A binder for this site on the Hpt domain-containing protein from Blautia faced a mixed chemical problem. On a mostly helical surface, hydrophobic side chains lay among arginines, lysines and a few acidic and amide groups. Covering hydrocarbon is generally favorable, but polar groups covered along with it need new partners for the water they lose.

Target sequence: MNLAECYGEMGADYQGTMQRLCSEKLIERIVLKFLEDPSFGQLQEGLEMHNHQQAFQAAHTLKGISQNLGFTKLGEASAELTDSLRKALDSTAYVQFEQVKSEYTTAIRTIEKYREGK

The binder was a nanobody of 114 residues, with this starting sequence: QVQLVESGGGLVQAGGSLRLSCAASGSFSPNGIIGWYRQAPGKQRELVAAIFGHLLEIYADSVKGRFTLSRDNAKNTVYLQMNSLKPEDTAVYYCNVNANGIYWGQGTQVTVSS

Computed backbone of the complex, before any changes:
């Protein structure tokens, strides 16, 4: 599986990301580094501990990273959660977190599959 | 929204050093991708070095070990320290920010004489 196919499997925007970053080698290195990003874990922990500030900061970070990488689905889910958390930590945020978790899990699994098949 | 101003370019002998600066008129997203690209006459713009948030510094193979990125968040400024310069490094150097938009500086000329 090549990098474009990895993006396709995730429903991510490879063409737009290539236009912005102008280097497939750069995109590959950032995508693999995403596997080490702590933001999702910090978000999950923040929500579990009812730590509003930690949850908001982590969601905001995950949103930004996802948008820069062209991870459209994860970026949109993270943006929605970030907007809710800007206002309050309530049941809406916990429901929205499930979509973030689903998109994050898909992204990680797909990137790991890409890395293993290289 | 955000203006980028490059500085620090100039004429230098081979083996010399220059430090490029990219100052922003506003705050960068901490999760943005900030990079230096260069373009020699008649060639396509190429990546020199980039920072992705706090996760990664990336360098083109041709500049590894010679160029170093750094960031001063208090000044909203990114630096490119260029050591052991070669004539092949001669180009216009552009600062680029990918965050809540795509922003380019106007470029700064670096000329390395033999």
């Amino acid at each position: 599986m090549n990098l474009a196919e990895c993006y396709g499997e995730m429903g991510a925007d490879y063409q737009g990301t290539m236009q912005r970053l102008c280097s497939e080698k750069l995109i590959e290195r950032i995508v693999l580094k995403f596997l080490e990003d702590p933001s999702f874990g910090q978000l999950q922990e923040g929500l579990e501990m009812h730590n509003h500030q930690q949850a908001f900061q982590a969601a905001h970070t995950l949103k930004g990273i996802s948008q820069n990488l062209g991870f459209t689905k994860l970026g949109e889910a993270s943006a929605e959660l970030t907007d809710s958390l800007r206002k309050a930590l309530d049941s809406t945020a916990y429901v929205q977190f499930e979509q973030v978790k689903s998109e994050y899990t898909t992204a990680i699994r797909t990137i790991e599959k890409y890395r293993e098949g290289k | 929204q955000v203006q980028l101003v490059e500085s620090g370019g100039g004429l230098v002998q081979a083996g010399g050093s220059l430090r490029l600066s990219c100052a922003a008129s506003g705050s960068f997203s901490p999760n943005g991708i900030i990079g230096w690209y260069r373009q020699a006459p008649g060639k396509q713009r190429e990546l020199v070095a980039a920072i992705f948030g706090h996760l990664l510094e990336i360098y083109a193979d041709s500049v590894k070990g010679r160029f170093t990125l750094s960031r001063d968040n208090a000044k909203n400024t990114v630096y490119l320290q260029m050591n052991s310069l070669k004539p092949e490094d001669t180009a216009v150097y552009y600062c680029n920010v990918n965050a809540n938009g795509i922003y380019w500086g106007q470029g700064t000329q670096v000329t390395v004489s033999s």

All structures and effects on binding came from calculation rather than experiment. Residues are numbered sequentially along each chain, not by an antibody scheme. Each design was made from, and compared with, the parent sequence, meaning the best one found up to that point.

## Design 1: G32Y/F52Y/L56H/I102D

With G32Y/F52Y/L56H/I102D, spread over all three CDR loops, predicted binding was reduced. In the parent sequence, F52 lay against target I30, I65 and L69, L56 against target R29, I30 and K33, and I102 against target R20, while G32 only grazed target N68. The variant could not be placed reliably, so its contacts were unknown and no single change could be blamed. None was kept.

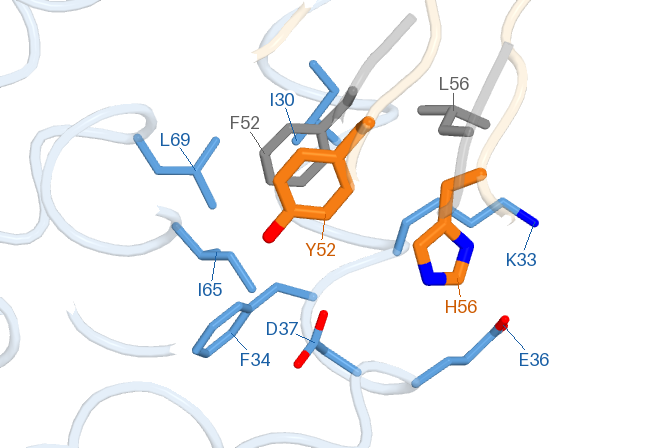
F52Y and L56H near target I30, K33, D37 and I65, with old side chains in gray, new ones in orange and target residues in blue. In every panel, a dashed line is a polar contact in that particular model; the description keeps to bonds found in a majority of the models.

## Design 2: N98Q

N98Q, in CDR3, left predicted binding essentially unchanged. The asparagine had rested on target R20 and L21. Glutamine, longer by a methylene, hydrogen-bonded to both the backbone and side chain of R20 but no longer lay against L21. Hydrogen bonds at an interface replace bonds to water, which may explain the lack of a net gain. The parent sequence retained N98.

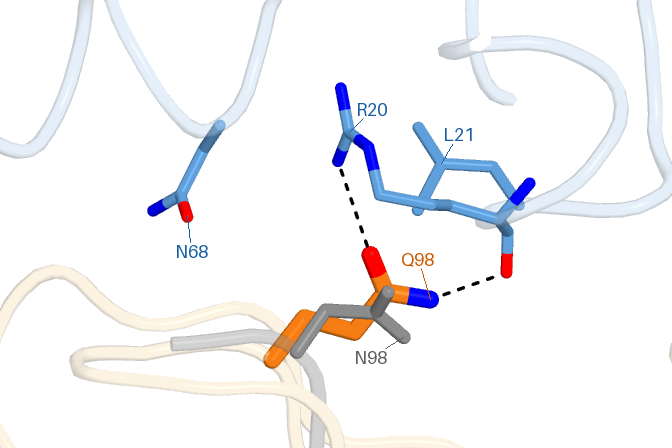
N98Q beside target R20, L21 and N68.

## Design 3: I33Y/L55F/L56F/I58L

The I33Y/L55F/L56F/I58L design was predicted to bind worse. Binder I33, in CDR1, had touched target L21 and N68. In CDR2, L55 had met target D37, while L56 and I58 together covered target L26, R29, I30 and K33. The added rings may have crowded the interface, but there was no dependable model of the complex to confirm this. The changes were dropped.

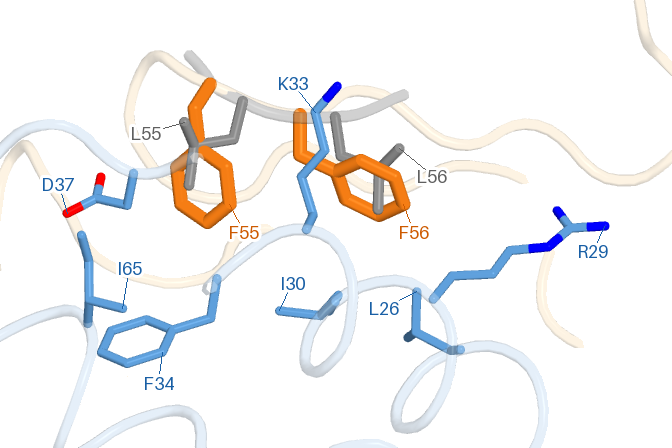
L55F and L56F with target R29, I30, K33 and D37.

## Design 4: N31Y/F52H/L56I/A99R

Predicted affinity decreased with N31Y/F52H/L56I/A99R, and the parent sequence stood. Binder N31, in CDR1, had fitted against target T61, G64 and I65, with a backbone hydrogen bond to target N68, which binder A99 just brushed. Both binder positions became much bulkier, while position 52 became more polar and the branching at 56 shifted. Any of these could have hurt, and the new binding geometry was uncertain.

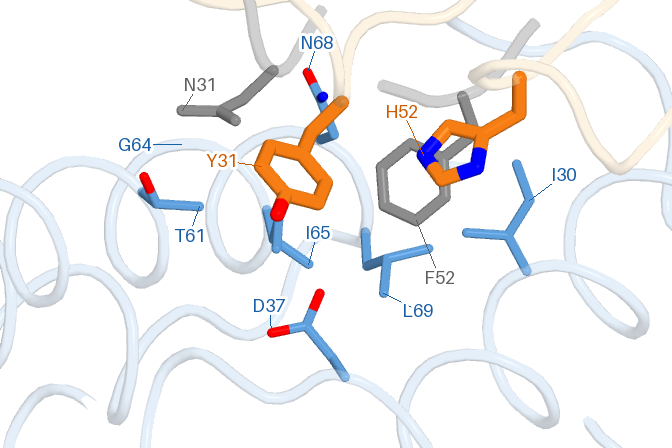
N31Y and F52H among target I30, T61, G64, I65 and N68.

## Design 5: F52L/L55K/Y59M/N98S

The modelled interface deteriorated under F52L/L55K/Y59M/N98S. These changes removed the binder's ring from target I30, I65 and L69, shortened the side chain against target R20 and L21, and replaced a tyrosine that scarcely reached target R29. A lysine at 55 might have paired with target D37, but no trustworthy arrangement emerged to show it. The set was discarded.

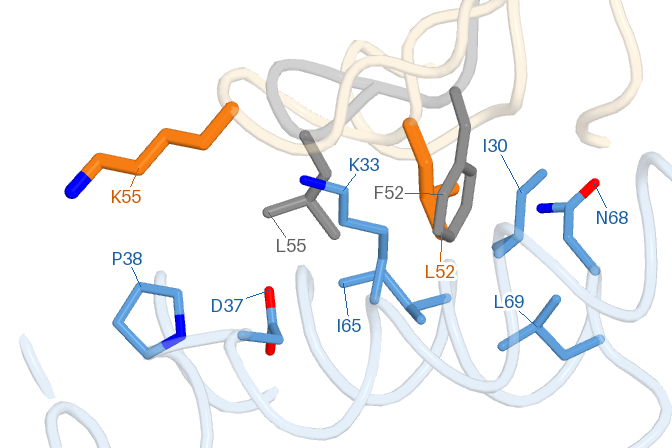
F52L and L55K near target I30, K33, D37 and I65.

## Design 6: F52N

On its own, F52N reduced predicted binding. Phenylalanine had offered a broad nonpolar face to target I30, I65 and L69, and the asparagine variant could not be positioned with confidence. A small polar amide is probably a poor cover for such a patch. Because nothing else changed, this design showed that position 52 mattered in the model. The parent sequence was retained.

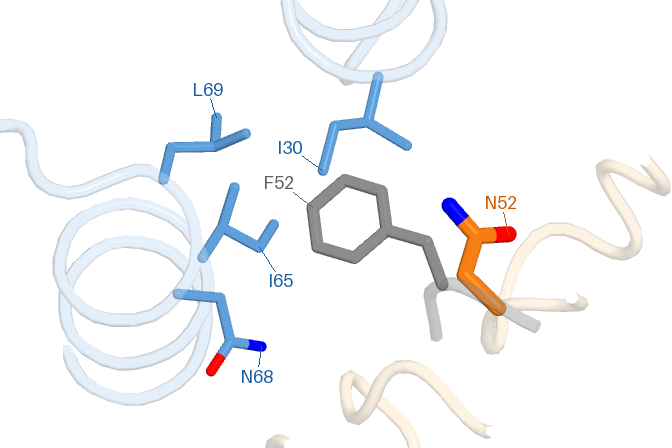
F52N facing target I30, I65, N68 and L69.

## Design 7: A50L

A50L, in CDR2, lowered predicted affinity and was not kept. The alanine's methyl group had sat against target L26, whereas leucine yielded no reliable complex. Although leucine suits a hydrophobic neighbor chemically, the likeliest reading was that this spot lacked room for it.

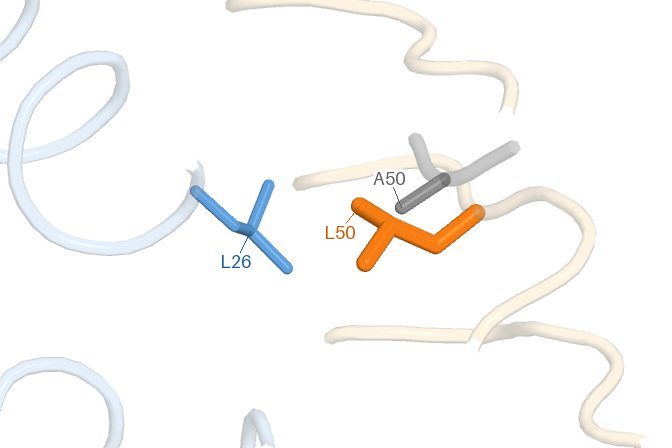
A50L next to target L26.

## Design 8: I58Y

Predicted binding was improved by I58Y, also in CDR2. Isoleucine had contacted target L26 and R29. Tyrosine kept those contacts and extended to target K25, and binder H54 gained a hydrogen bond to target D37. Lysine and arginine have long hydrocarbon stems that can lie along an aromatic ring while their charged tips stay in water, a plausible source of the gain. I58Y entered the parent sequence.

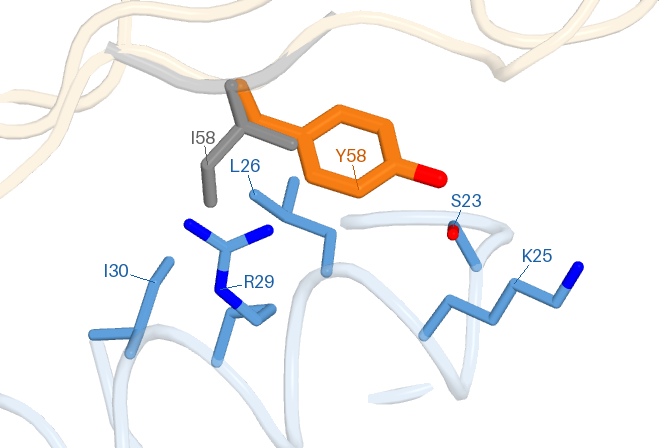
I58Y alongside target K25, L26 and R29.

## Design 9: I33Q/H54Y/L55I/Y58N

I33Q/H54Y/L55I/Y58N caused a large decrease in predicted affinity. It took away the ring spanning target K25, L26 and R29, made the hydrophobic binder position 33 polar, and altered H54 and L55, which had both contacted target D37. Lost nonpolar contact was a reasonable suspect, but the variant's placement was too uncertain to say more. The parent sequence stayed as it was.

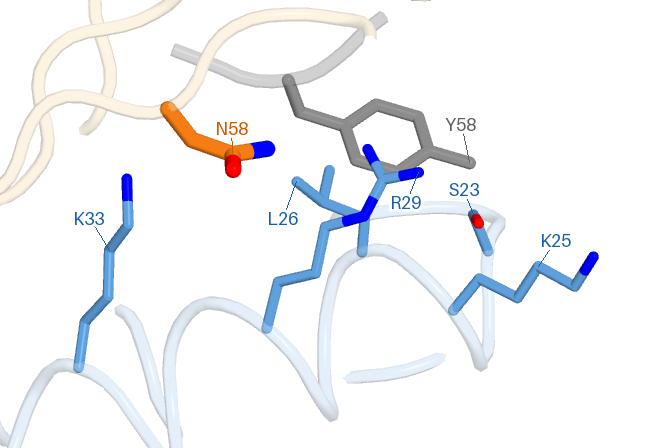
Y58N with target K25, L26 and R29.

## Design 10: F52Y

With F52Y alone, the modelled interface improved. The ring stayed on target I30 and I65, left N68 and L69, and reached K33, F34 and D37, forming a hydrogen bond to D37. Binder L55 also gained contact with target E36. In exchange, the binder lost the hydrogen bond from H54 to target D37 and the backbone bond between N31 and target N68.

Tyrosine apparently suited the boundary between a hydrophobic patch and a carboxylate, and it was carried forward. The same change had been part of design 1, where its companions or the earlier parent sequence may have hidden its value.

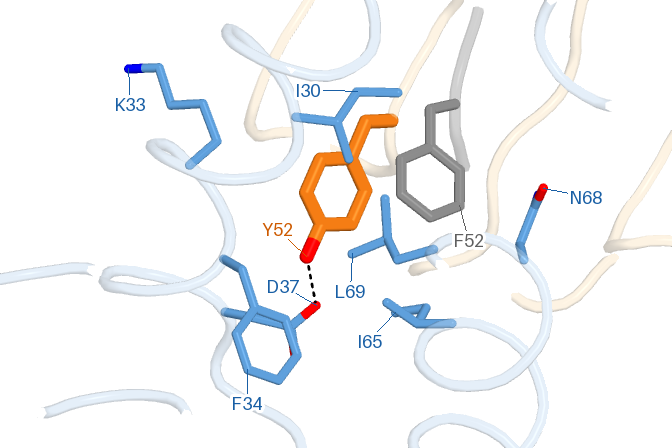
F52Y among target I30, K33, F34, D37 and I65.

## Design 11: N31S

Predicted affinity was about the same after N31S. In the parent sequence, N31 now rested only on target T61. The smaller serine also reached target G64 and I65 and restored the backbone hydrogen bond to N68, but binder L55 lost its contact with target E36. The gain and loss may have cancelled, and the change was not adopted here.

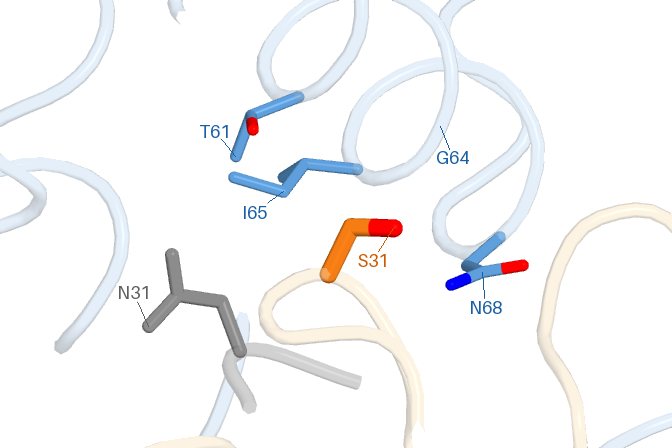
N31S near target T61, G64, I65 and N68, with the old binder laid onto the new pose.

## Design 12: Y52R/L55S/L56S/Y58K

The Y52R/L55S/L56S/Y58K design was predicted to bind far worse and was set aside. These CDR2 tyrosines and leucines had covered the target from K25 to D37, along with I65. Serines offer little nonpolar surface, and the new positive charges may have been repelled by target K25, R29 and K33. Both explanations remained inferences, since the model settled on no credible complex.

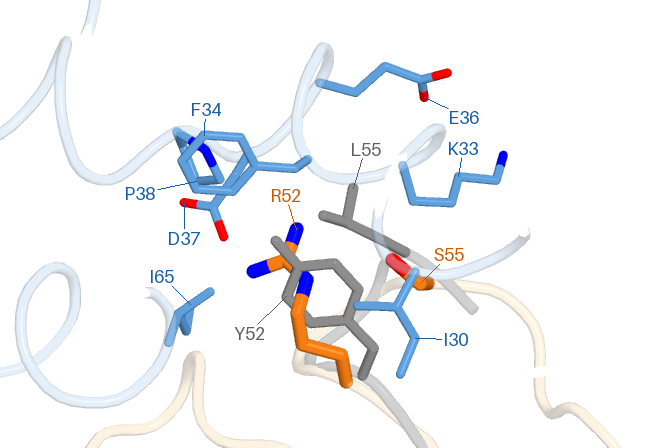
Y52R and L55S near target K33, E36 and D37, with the variant laid onto the earlier design's pose.

## Design 13: Y52P/L55I/Y58A/A99G

Predicted binding was sharply reduced by Y52P/L55I/Y58A/A99G. Both tyrosine rings disappeared again, along with the hydroxyl that bonded to target D37, this time with no added charge. Proline could also have distorted CDR2, and the changes at 55, beside target K33, E36 and D37, and at the peripheral position 99 could have contributed. The new contacts could not be established, and nothing was carried forward.

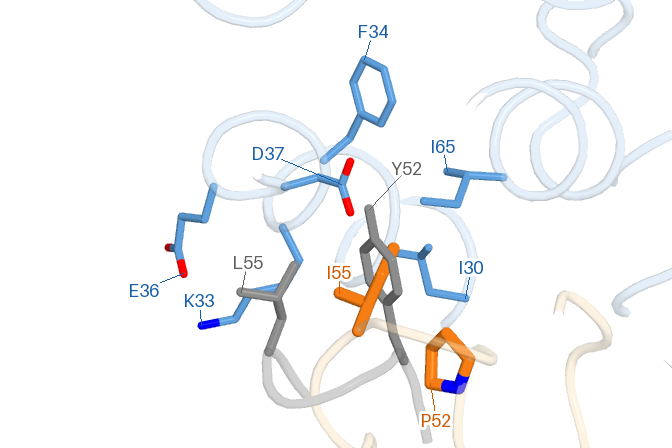
Y52P and L55I with target I30, K33, E36 and D37.

## Design 14: I33V

I33V decreased predicted affinity. Valine touched target I30 and N68 just as isoleucine had in the parent sequence, and binder N98 even gained packing against N68. The contacts therefore did not explain the result, although the missing methylene may have loosened the fit. Isoleucine stayed.

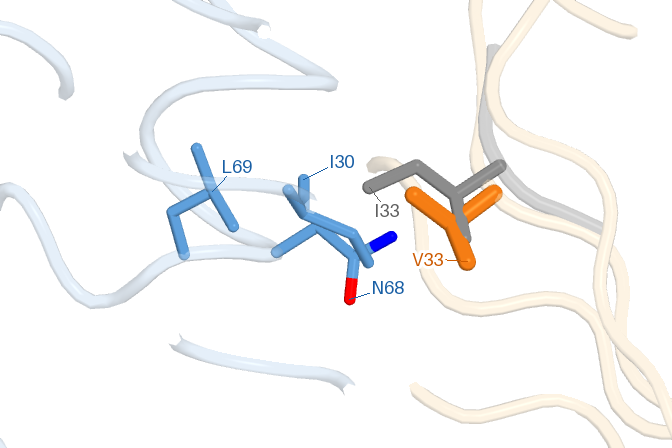
I33V beside target I30, N68 and L69.

## Design 15: N31S/G32A/N98Q/N100G

The modelled interface improved greatly with N31S/G32A/N98Q/N100G, which became the parent sequence. In CDR1, S31 added target G64 and I65 to the existing T61 contact and made a backbone hydrogen bond to N68. In CDR3, Q98 kept that position's backbone bond to target N68 while lying against target R20 and hydrogen-bonding to its backbone and side chain. Binder positions 32 and 100 had lacked steady contacts; now A32 skimmed target N68, and G100 skimmed Q67 and N68.

N31S and N98Q had each made little difference alone, the latter in an earlier parent sequence. The changes may have worked together, perhaps with alanine and glycine adjusting the loop shapes, but none could be credited individually.

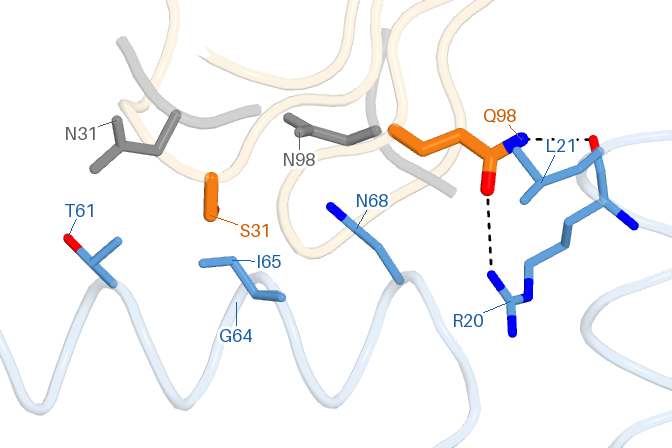
N31S and N98Q with target R20, T61, G64, I65 and N68, with the old binder laid onto the new pose.

## Design 16: Y58Q

With Y58Q, the nanobody was predicted to bind worse. Glutamine still touched target K25 and L26, but replaced packing on R29 with a hydrogen bond, and binder E57 added a backbone bond to the same arginine. Farther away, binder S31 lost contact with target T61, and Y52 lost both its bond to target D37 and its contact with I65. The ring at 58 may thus have helped to seat the whole binder, and it was retained.

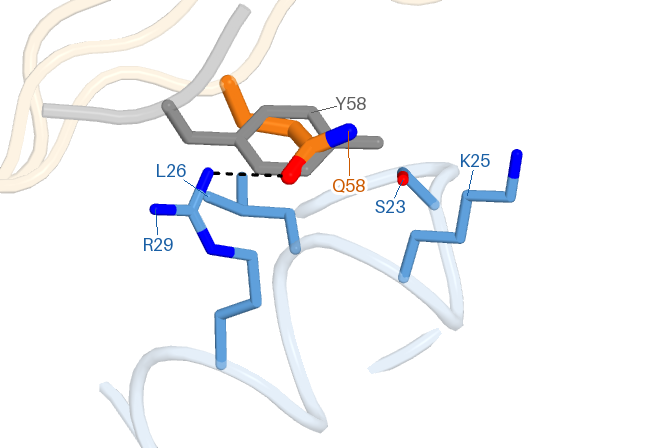
Y58Q near target S23, K25, L26 and R29.

## The resulting nanobody

Design 15 was the best overall, carrying N31S/G32A/F52Y/I58Y/N98Q/N100G relative to the start. It was predicted to bind far better than the starting nanobody, and its interface was modelled with confidence.

Final sequence: QVQLVESGGGLVQAGGSLRLSCAASGSFSPSAIIGWYRQAPGKQRELVAAIYGHLLEYYADSVKGRFTLSRDNAKNTVYLQMNSLKPEDTAVYYCNVQAGGIYWGQGTQVTVSS

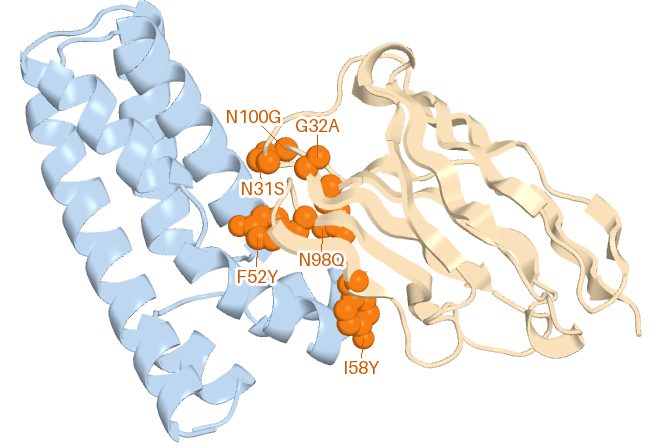
The whole final complex, with the target in pale blue, the binder in pale orange and side chains that differ from the start as orange spheres.

## What the predictions favored

The predictions favored an interface built around aromatic side chains in CDR2. Tyrosine at 52 covered target I30, K33 and I65 while bonding to D37, and tyrosine at 58 lay across target K25, L26 and R29. Leucines at 55 and 56 completed this surface, although neither was varied alone. Around it, the preferred combination was a small serine at 31 against target T61, G64 and I65, a glutamine at 98 long enough to bond with target R20, and alanine and glycine at 32 and 100. The unchanged framework also took part, with Y37 bonded to the backbone of target L21, L47 against target L26, and D61 in a salt bridge with target K25.

The predictions argued against trading the rings at 52 or 58 for amides, enlarging A50 to leucine, or trimming I33 to valine. Every design that changed several CDR2 residues at once also fared worse. On this target, added hydrogen bonds appeared useful when the nonpolar packing around them was preserved.